Substitutions in a minibinder against a Citrobacter ANR family regulator

The target was an ANR family transcriptional regulator from Citrobacter, or possibly one domain of it.

Target sequence: MKTLAQKMKEQGKMITERAASEERRGNYKTAQVFWLKSTEYPCSEANMHYRNVRADICQRRSQEVSE

Starting binder sequence: MEEIRRAAEEGDPEALVRLMRRFLEEIREDPSLLASVARVFREIARSPSRRARRLARKGLEALEYIRFMLENGMAGSEEDIEAFLDFVRRIFRR

In silico complex, binder last:
């Protein structure tokens, strides 16, 4: 039986998978949105830092594309 | 592994950063190394030495970050590498 915390961790993981997919497609603005949303869900400290780093990278890349 | 212990004993954070960068580069070329290196760190995490255990836990955090980079296919750019190294400096400083 899955606890609420386990369900939230799984949802956060699915959001990171969507974010990574959008980033690989070059959809950096969309990817940033999903990376930031993923930080609202519980995960390890390393994963949380990674999610924030990807959001920052996607933000910068979205600005470069719209230049 | 003696390189990890030696760097920790000397208290030189840049030596640890250089070592973690090398691990990233080697694991990118051979992803199976991630599990092997992680196993060594887990063995050290059961050491009777508190300092060794703390270092090993930090190393495992850095390896988890590498795993996320590989899973997302985002380990090849200089920007990705520098972000990893900044994380390494942060966790090994504290």
């Amino acid at each position: 039986m899955k606890t609420l915390a386990q369900k939230m961790k799984e949802q956060g993981k699915m959001i990171t998978e969507r974010a990574a997919s959008e980033e690989r497609r070059g959809n950096y603005k969309t990817a940033q949105v999903f990376w930031l949303k993923s930080t609202e869900y519980p995960c390890s400290e390393a994963n949380m830092h990674y999610r924030n780093v990807r959001a920052d990278i996607c933000q910068r890349r979205s600005q470069e594309v719209s230049e | 592994m003696e390189e990890i212990r030696r760097a920790a004993e000397e208290g030189d954070p840049e030596a640890l950063v250089r070592l973690m960068r090398r691990f990233l580069e080697e694991i990118r070329e051979d992803p199976s190394l991630l599990a092997s290196v992680a196993r060594v760190f887990r063995e050290i995490a059961r050491s009777p030495s508190r300092r060794a255990r703390r270092l090993a836990r930090k190393g495992l955090e850095a390896l988890e970050y590498i795993r996320f980079m590989l899973e997302n296919g985002m380990a090849g750019s200089e920007e990705d590498i520098e972000a990893f190294l900044d994380f390494v400096r942060r966790i090994f400083r504290r």

All structures and binding effects reported here were predicted by computation, and none was measured in a laboratory.

Step 1. The binder bearing E79K, D80N and A83G was predicted to underperform the starting design, which remained the parent. In helix 5, Glu79 had formed salt bridges with target Arg60 and Arg61 and rested against Ile57, Asp80 had paired with Arg54, and Ala83 had grazed Val53. The variant could not be placed reliably on the target. Losing negative charge opposite these arginines was a plausible cause, although glycine may also have weakened the helix.

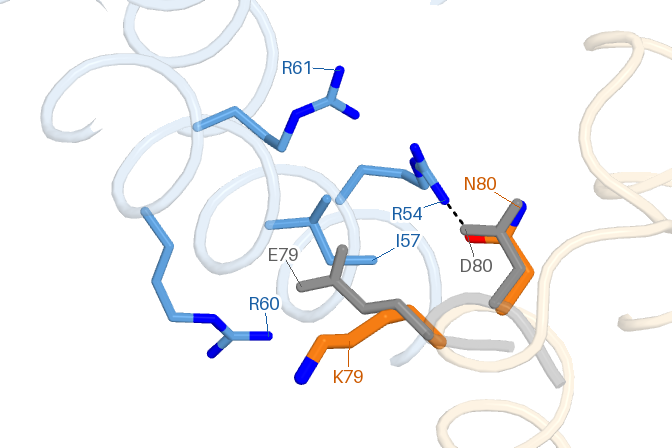
E79K and D80N near target Arg54, Ile57, Arg60 and Arg61, with old side chains gray, new ones orange and target residues blue. Each close-up shows one of several predicted models, with close polar atoms joined by dashes; a bond that most other predictions lack is treated as absent in the text.

Step 2. R90K left predicted affinity essentially unchanged and was not adopted. Arg90, in helix 5, had packed against target His49 and hydrogen-bonded to it, whereas the shorter lysine only brushed it. That contact therefore appeared to contribute little.

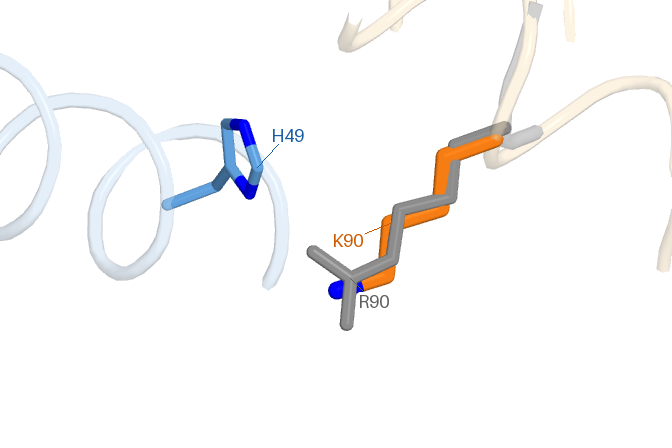
R90K beside target His49.

Step 3. The F68N variant's modelled grip on the target was far tighter than before, and it became the parent. Phe68, in helix 4, had lain against target Ala46, Asn47 and Tyr50. Asn68 retained the packing and backbone hydrogen bond with Tyr50 and added a hydrogen bond to Asn47. Binder Glu64 also engaged Asn47, and Glu71 gained a salt bridge with target Lys13. A polar group probably suited the Asn47 amide better than a bare phenyl ring did.

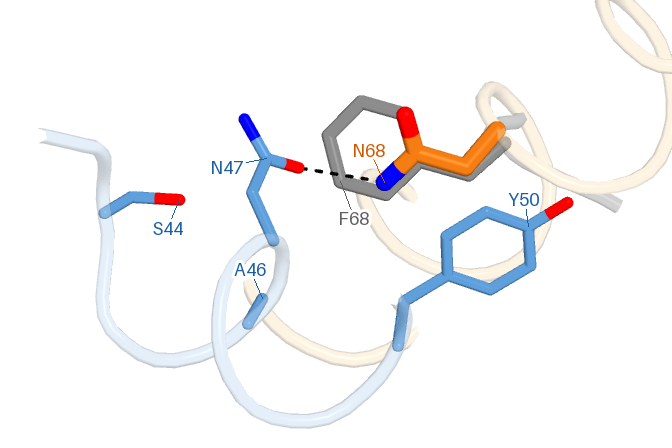
F68N with target Ser44, Ala46, Asn47 and Tyr50.

Step 4. The binder bearing E61A, N72D and R90K outperformed the parent in the predictions, and all three substitutions were carried forward. In helix 4, Ala61 lightly touched target Ala46 and removed a carboxylate that had sat close to Glu45. Asp72 preserved the asparagine's contacts with target Ala20, Arg24 and Tyr50, while Lys90 again gave up packing against His49. Reduced repulsion from Glu45 or added negative charge near Arg24 could have helped, but their effects were not separated.

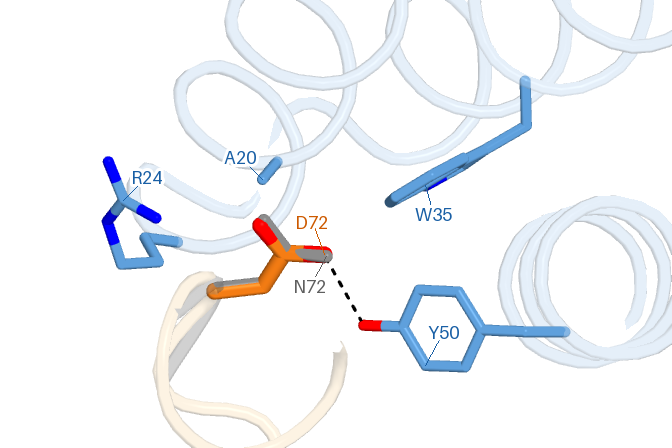
N72D with target Ala20, Arg24, Trp35 and Tyr50.

Step 5. Together, E79D and D80E lowered predicted affinity and were discarded. The shorter Asp79 still paired with target Arg60 but no longer reached Arg61 or Ile57. The longer Glu80 kept the salt bridge with Arg54 and packed against it, but approached the similarly charged Glu23. Because the binder's charge was conserved, side-chain length seemed to matter at one or both positions.

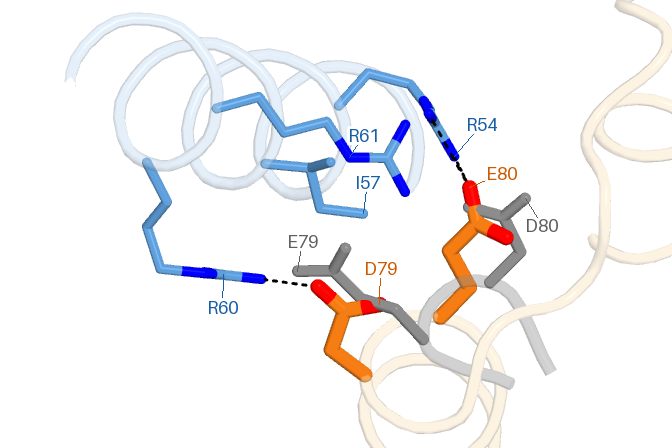
E79D and D80E with target Arg54, Ile57, Arg60 and Arg61.

Step 6. The R94Q variant's computed grip was no tighter or looser than before, and the parent was kept. The binder's C-terminal arginine had formed a salt bridge with target Glu45, which glutamine hardly reached. Binder Met69 also lost its packing against target Tyr50. Neither interaction seemed essential.

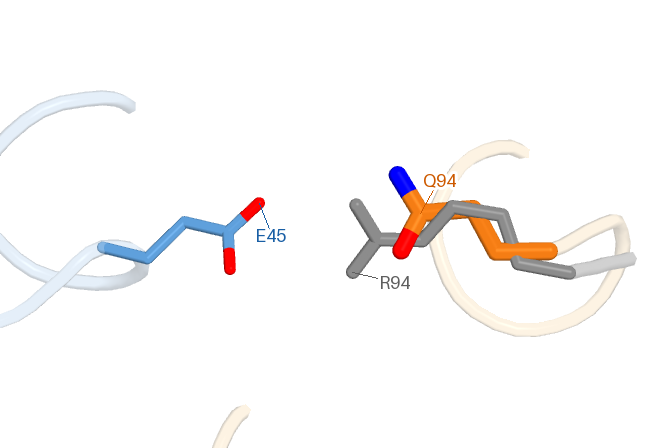
R94Q beside target Glu45.

Step 7. The binder bearing M20S was predicted to perform like the parent and was not retained. Position 20 lay in helix 2, where neither methionine nor serine made lasting contact with the target, consistent with the neutral result.

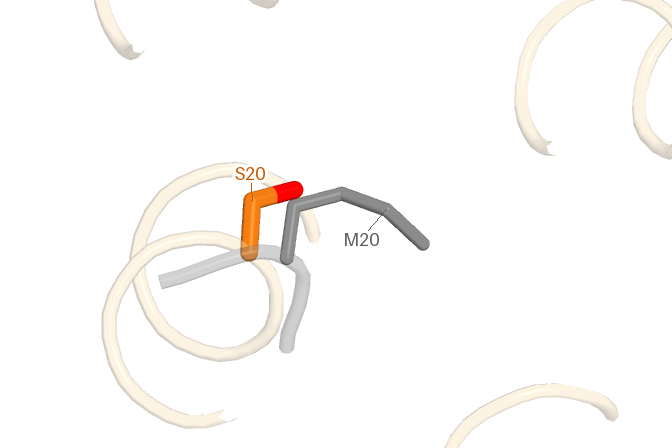
M20S, with no target residue close enough to be drawn.

Step 8. S77T kept predicted affinity about level, and the parent stood. Serine and threonine both made only glancing contact with target Arg61 from the loop preceding helix 5. The extra methyl group apparently offered nothing useful there.

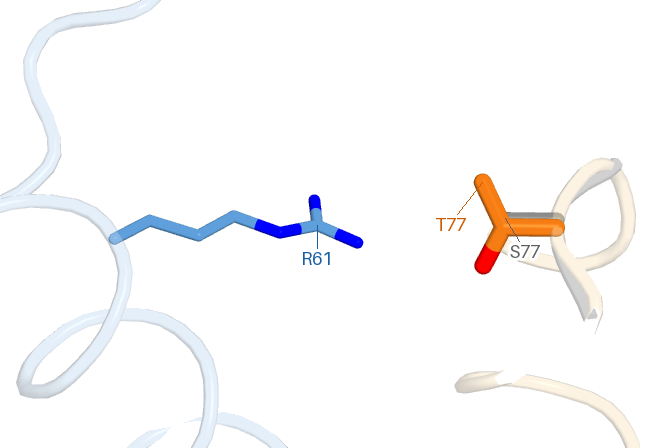
S77T beside target Arg61.

Step 9. With E71L, D72N and M74Y, the modelled grip was far looser than before, and the variant was rejected. Leu71 lost the salt bridge with target Lys13 and merely skimmed Arg24. Asn72 retained only the hydrogen bond to Tyr50. In the adjoining loop, Met74 had nestled against target Ala20, Glu23 and Arg54, but tyrosine found no stable contact. Asn72 had made fuller contacts in an earlier parent, suggesting that the neighbouring substitutions had disturbed this region.

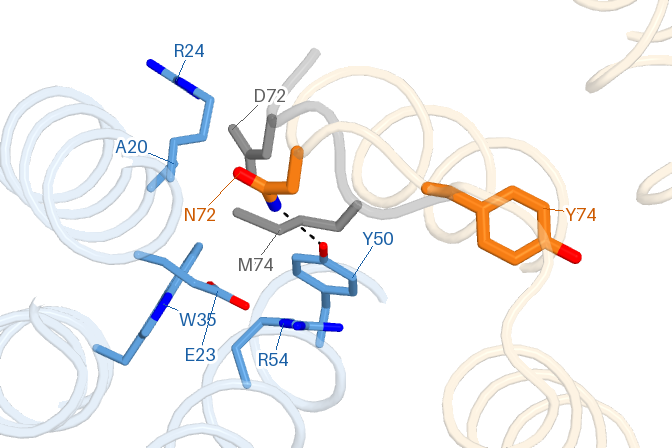
D72N and M74Y with target Ala20, Glu23, Arg24, Trp35, Tyr50 and Arg54.

Step 10. The binder bearing E64G, Y65T and F87T was predicted to underperform the parent by a wide margin and was dropped. Gly64 lost the glutamate's hydrogen bonds to target Ser44 and Asn47 and its packing against Ala46 and Asn47. Thr65 scarcely reached Tyr50. In helix 5, Thr87 kept contact with His49 and added a hydrogen bond to it, but left Ala46. Binder Arg94 also separated from Glu45. New contacts from binder Ser77 to Arg61 and Lys90 to His49 apparently could not compensate for the smaller side chains.

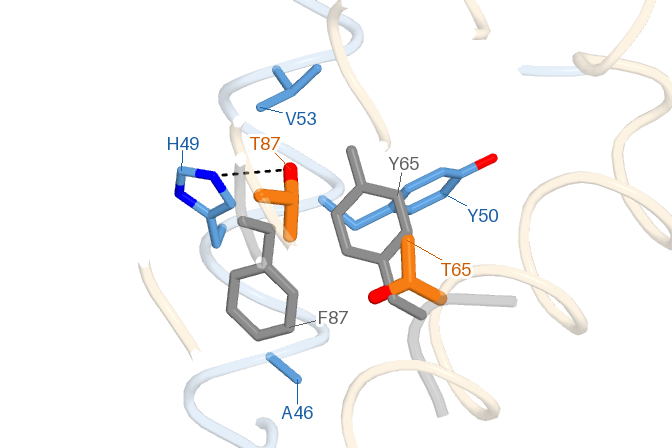
Y65T and F87T with target Ala46, His49, Tyr50 and Val53.

Step 11. E79Y lowered computed affinity and was not kept. Tyrosine packed against target Ile57 and Arg60 and hydrogen-bonded to Asp56 and Arg60, but sacrificed the salt bridges with Arg60 and Arg61. Neutral contacts thus seemed a poor exchange for a carboxylate able to reach these arginines.

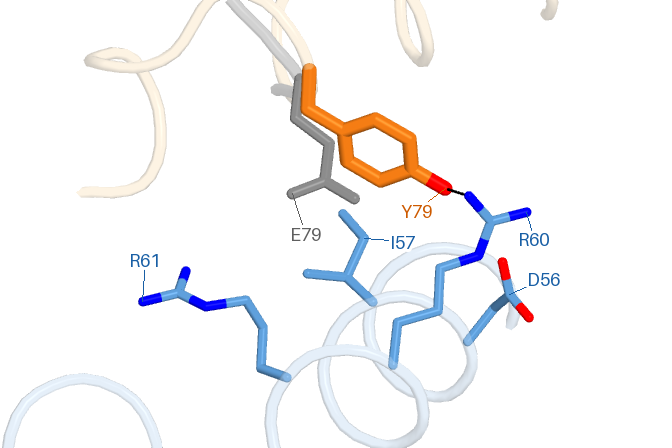
E79Y with target Asp56, Ile57, Arg60 and Arg61.

Step 12. The predicted grip of the variant carrying E64Y and M74I was much looser than before, so the parent was unchanged. Tyr64 kept none of the glutamate's contacts with target Ser44, Ala46 and Asn47. Ile74 touched Arg54 but lost Ala20 and Glu23, perhaps because its branched side chain lacked methionine's reach. Binder Met69 also left Tyr50, while Ser77 gained a hydrogen bond to Arg61. Either substitution could have caused the decline.

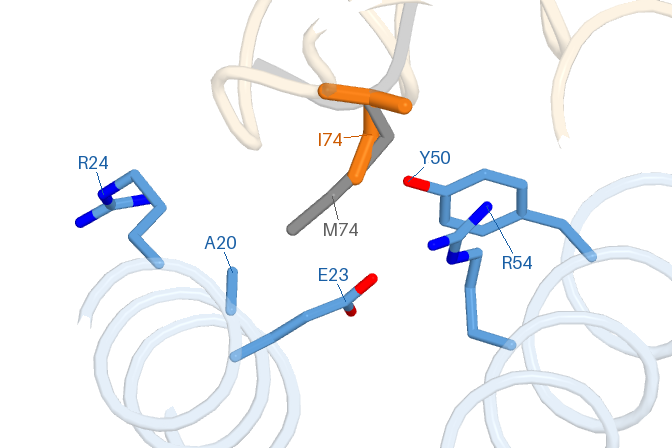
M74I with target Ala20, Glu23, Arg24, Tyr50 and Arg54.

Step 13. The binder bearing N68Y performed like the parent in the predictions, and Asn68 was retained. Tyrosine packed against target Ala46, Asn47 and Tyr50 and kept the backbone hydrogen bond with Tyr50, much as phenylalanine had. The hydrogen bond to Asn47 disappeared, as did binder Glu64's contacts with Asn47 and Met69's with Tyr50. Neither small size nor bonding to Asn47 was therefore required. Asparagine and tyrosine share a polar tip, which may have mattered, but the contacts did not explain why tyrosine held up where phenylalanine had fared poorly in an earlier background.

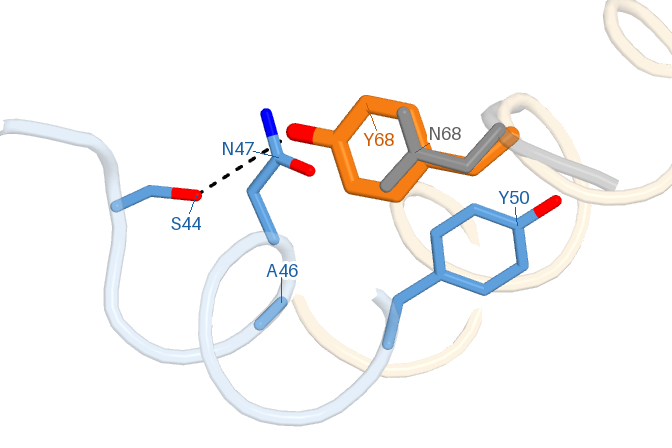
N68Y with target Ser44, Ala46, Asn47 and Tyr50.

Step 14. Y65M sharply lowered predicted affinity and was rejected. Tyr65, in helix 4, had packed against target Tyr50, and methionine did so too while also reaching His49. The contacts alone did not account for the loss. A rigid aromatic ring may have supported this surface better than a flexible chain.

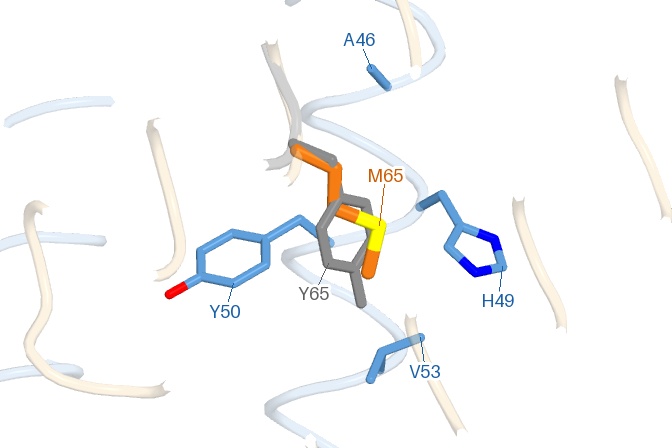
Y65M with target Ala46, His49, Tyr50 and Val53.

Step 15. With E71Y, D72V and F87L, the computed grip was far looser than before, and the parent was kept. No dependable binding arrangement emerged, so the new contacts were unknown. The substitutions removed the carboxylate paired with target Lys13, the side chain hydrogen-bonded to Tyr50, and the ring lying against Ala46 and His49. Any of these losses could have contributed.

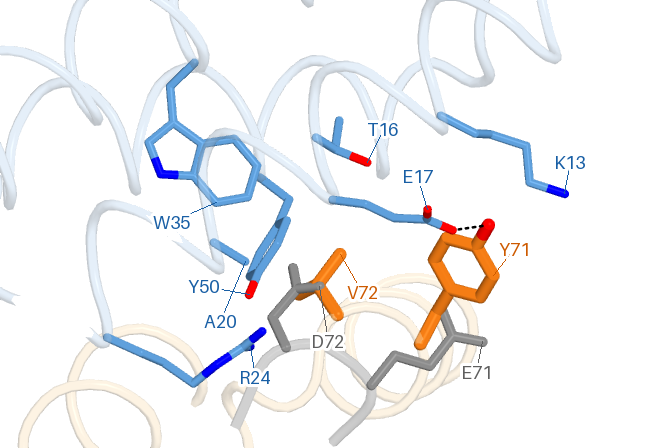
E71Y and D72V with target Lys13, Ala20, Arg24, Trp35 and Tyr50.

Step 16. The binder bearing E64R, E79Q and D80H was predicted to fall far below the parent and was discarded. Its position on the target was again uncertain. Arginine replaced the glutamate bonded to target Ser44 and Asn47, and the other substitutions removed the acidic partners of Arg54, Arg60 and Arg61. As in step 1, lost charge complementarity was a likely but unisolated cause.

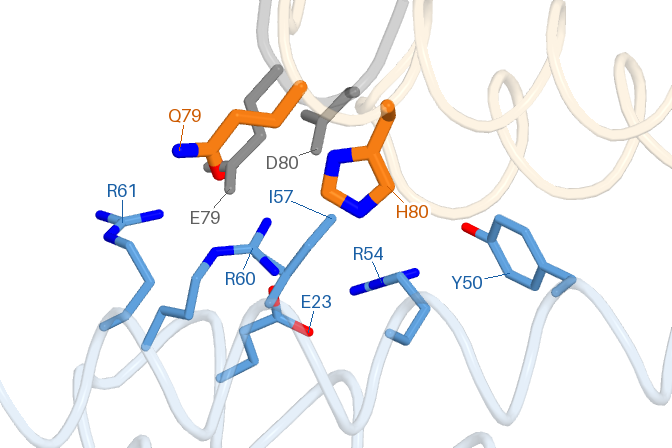
E79Q and D80H with target Glu23, Arg54, Ile57, Arg60 and Arg61.

Step 17. Together, F92A and R94Q raised predicted affinity, and both were adopted. Position 92, in helix 5, made no persistent target contact with either side chain. Gln94 replaced the salt bridge to target Glu45 with a hydrogen bond, and binder Met69 lost contact with Tyr50. Since R94Q alone had been neutral on the same parent, F92A appeared to contribute, by itself or jointly with Gln94. The contacts did not reveal how.

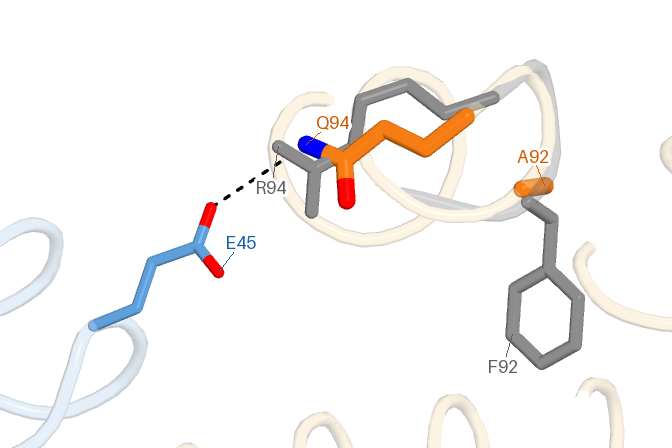
F92A and R94Q, with target Glu45.

The best design overall came from step 17 and carried E61A, F68N, N72D, R90K, F92A and R94Q. It was predicted to bind far better than the starting design, and its interface was modelled with confidence.

Final binder sequence: MEEIRRAAEEGDPEALVRLMRRFLEEIREDPSLLASVARVFREIARSPSRRARRLARKGLAALEYIRNMLEDGMAGSEEDIEAFLDFVRKIARQ

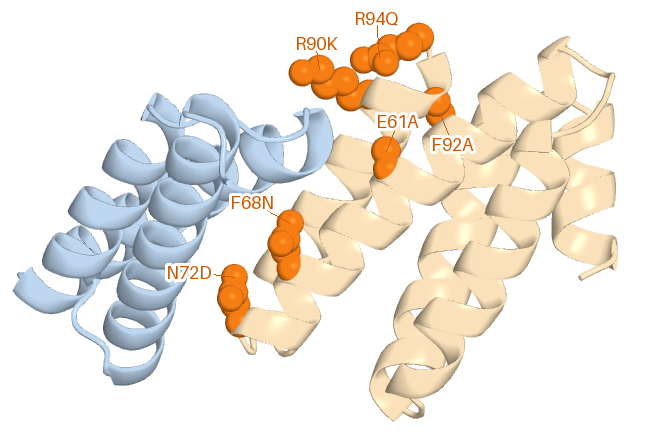
The final complex, with the target pale blue, the binder pale orange and side chains that differ from the start shown as orange spheres.

The predictions favored a binder that covered the target's Ala46, His49 and Tyr50 surface and supplied acidic partners for the basic residues around it. In helix 4, they favored Tyr65 against Tyr50, and asparagine or tyrosine over phenylalanine at position 68. In helix 5, they favored Glu79, long enough to reach Arg60 and Arg61, alongside the shorter Asp80, which met Arg54 without crowding Glu23.

On evidence from combined substitutions, they also favored Glu64 for hydrogen bonds to Ser44 and Asn47, Glu71 opposite Lys13, and Asp72 beside Arg24 and Tyr50. The same kind of evidence supported flexible Met74 against Ala20, Glu23 and Arg54, aromatic Phe87 over Ala46 and His49, an uncharged residue at position 61 near Glu45, and alanine at position 92. Binder positions 20, 77, 90 and 94 tolerated the single substitutions tried. The changes to avoid, by these predictions, were removing the acids facing the target's arginines, swapping their lengths, replacing the ring at position 65, and placing branched or aromatic side chains at position 74.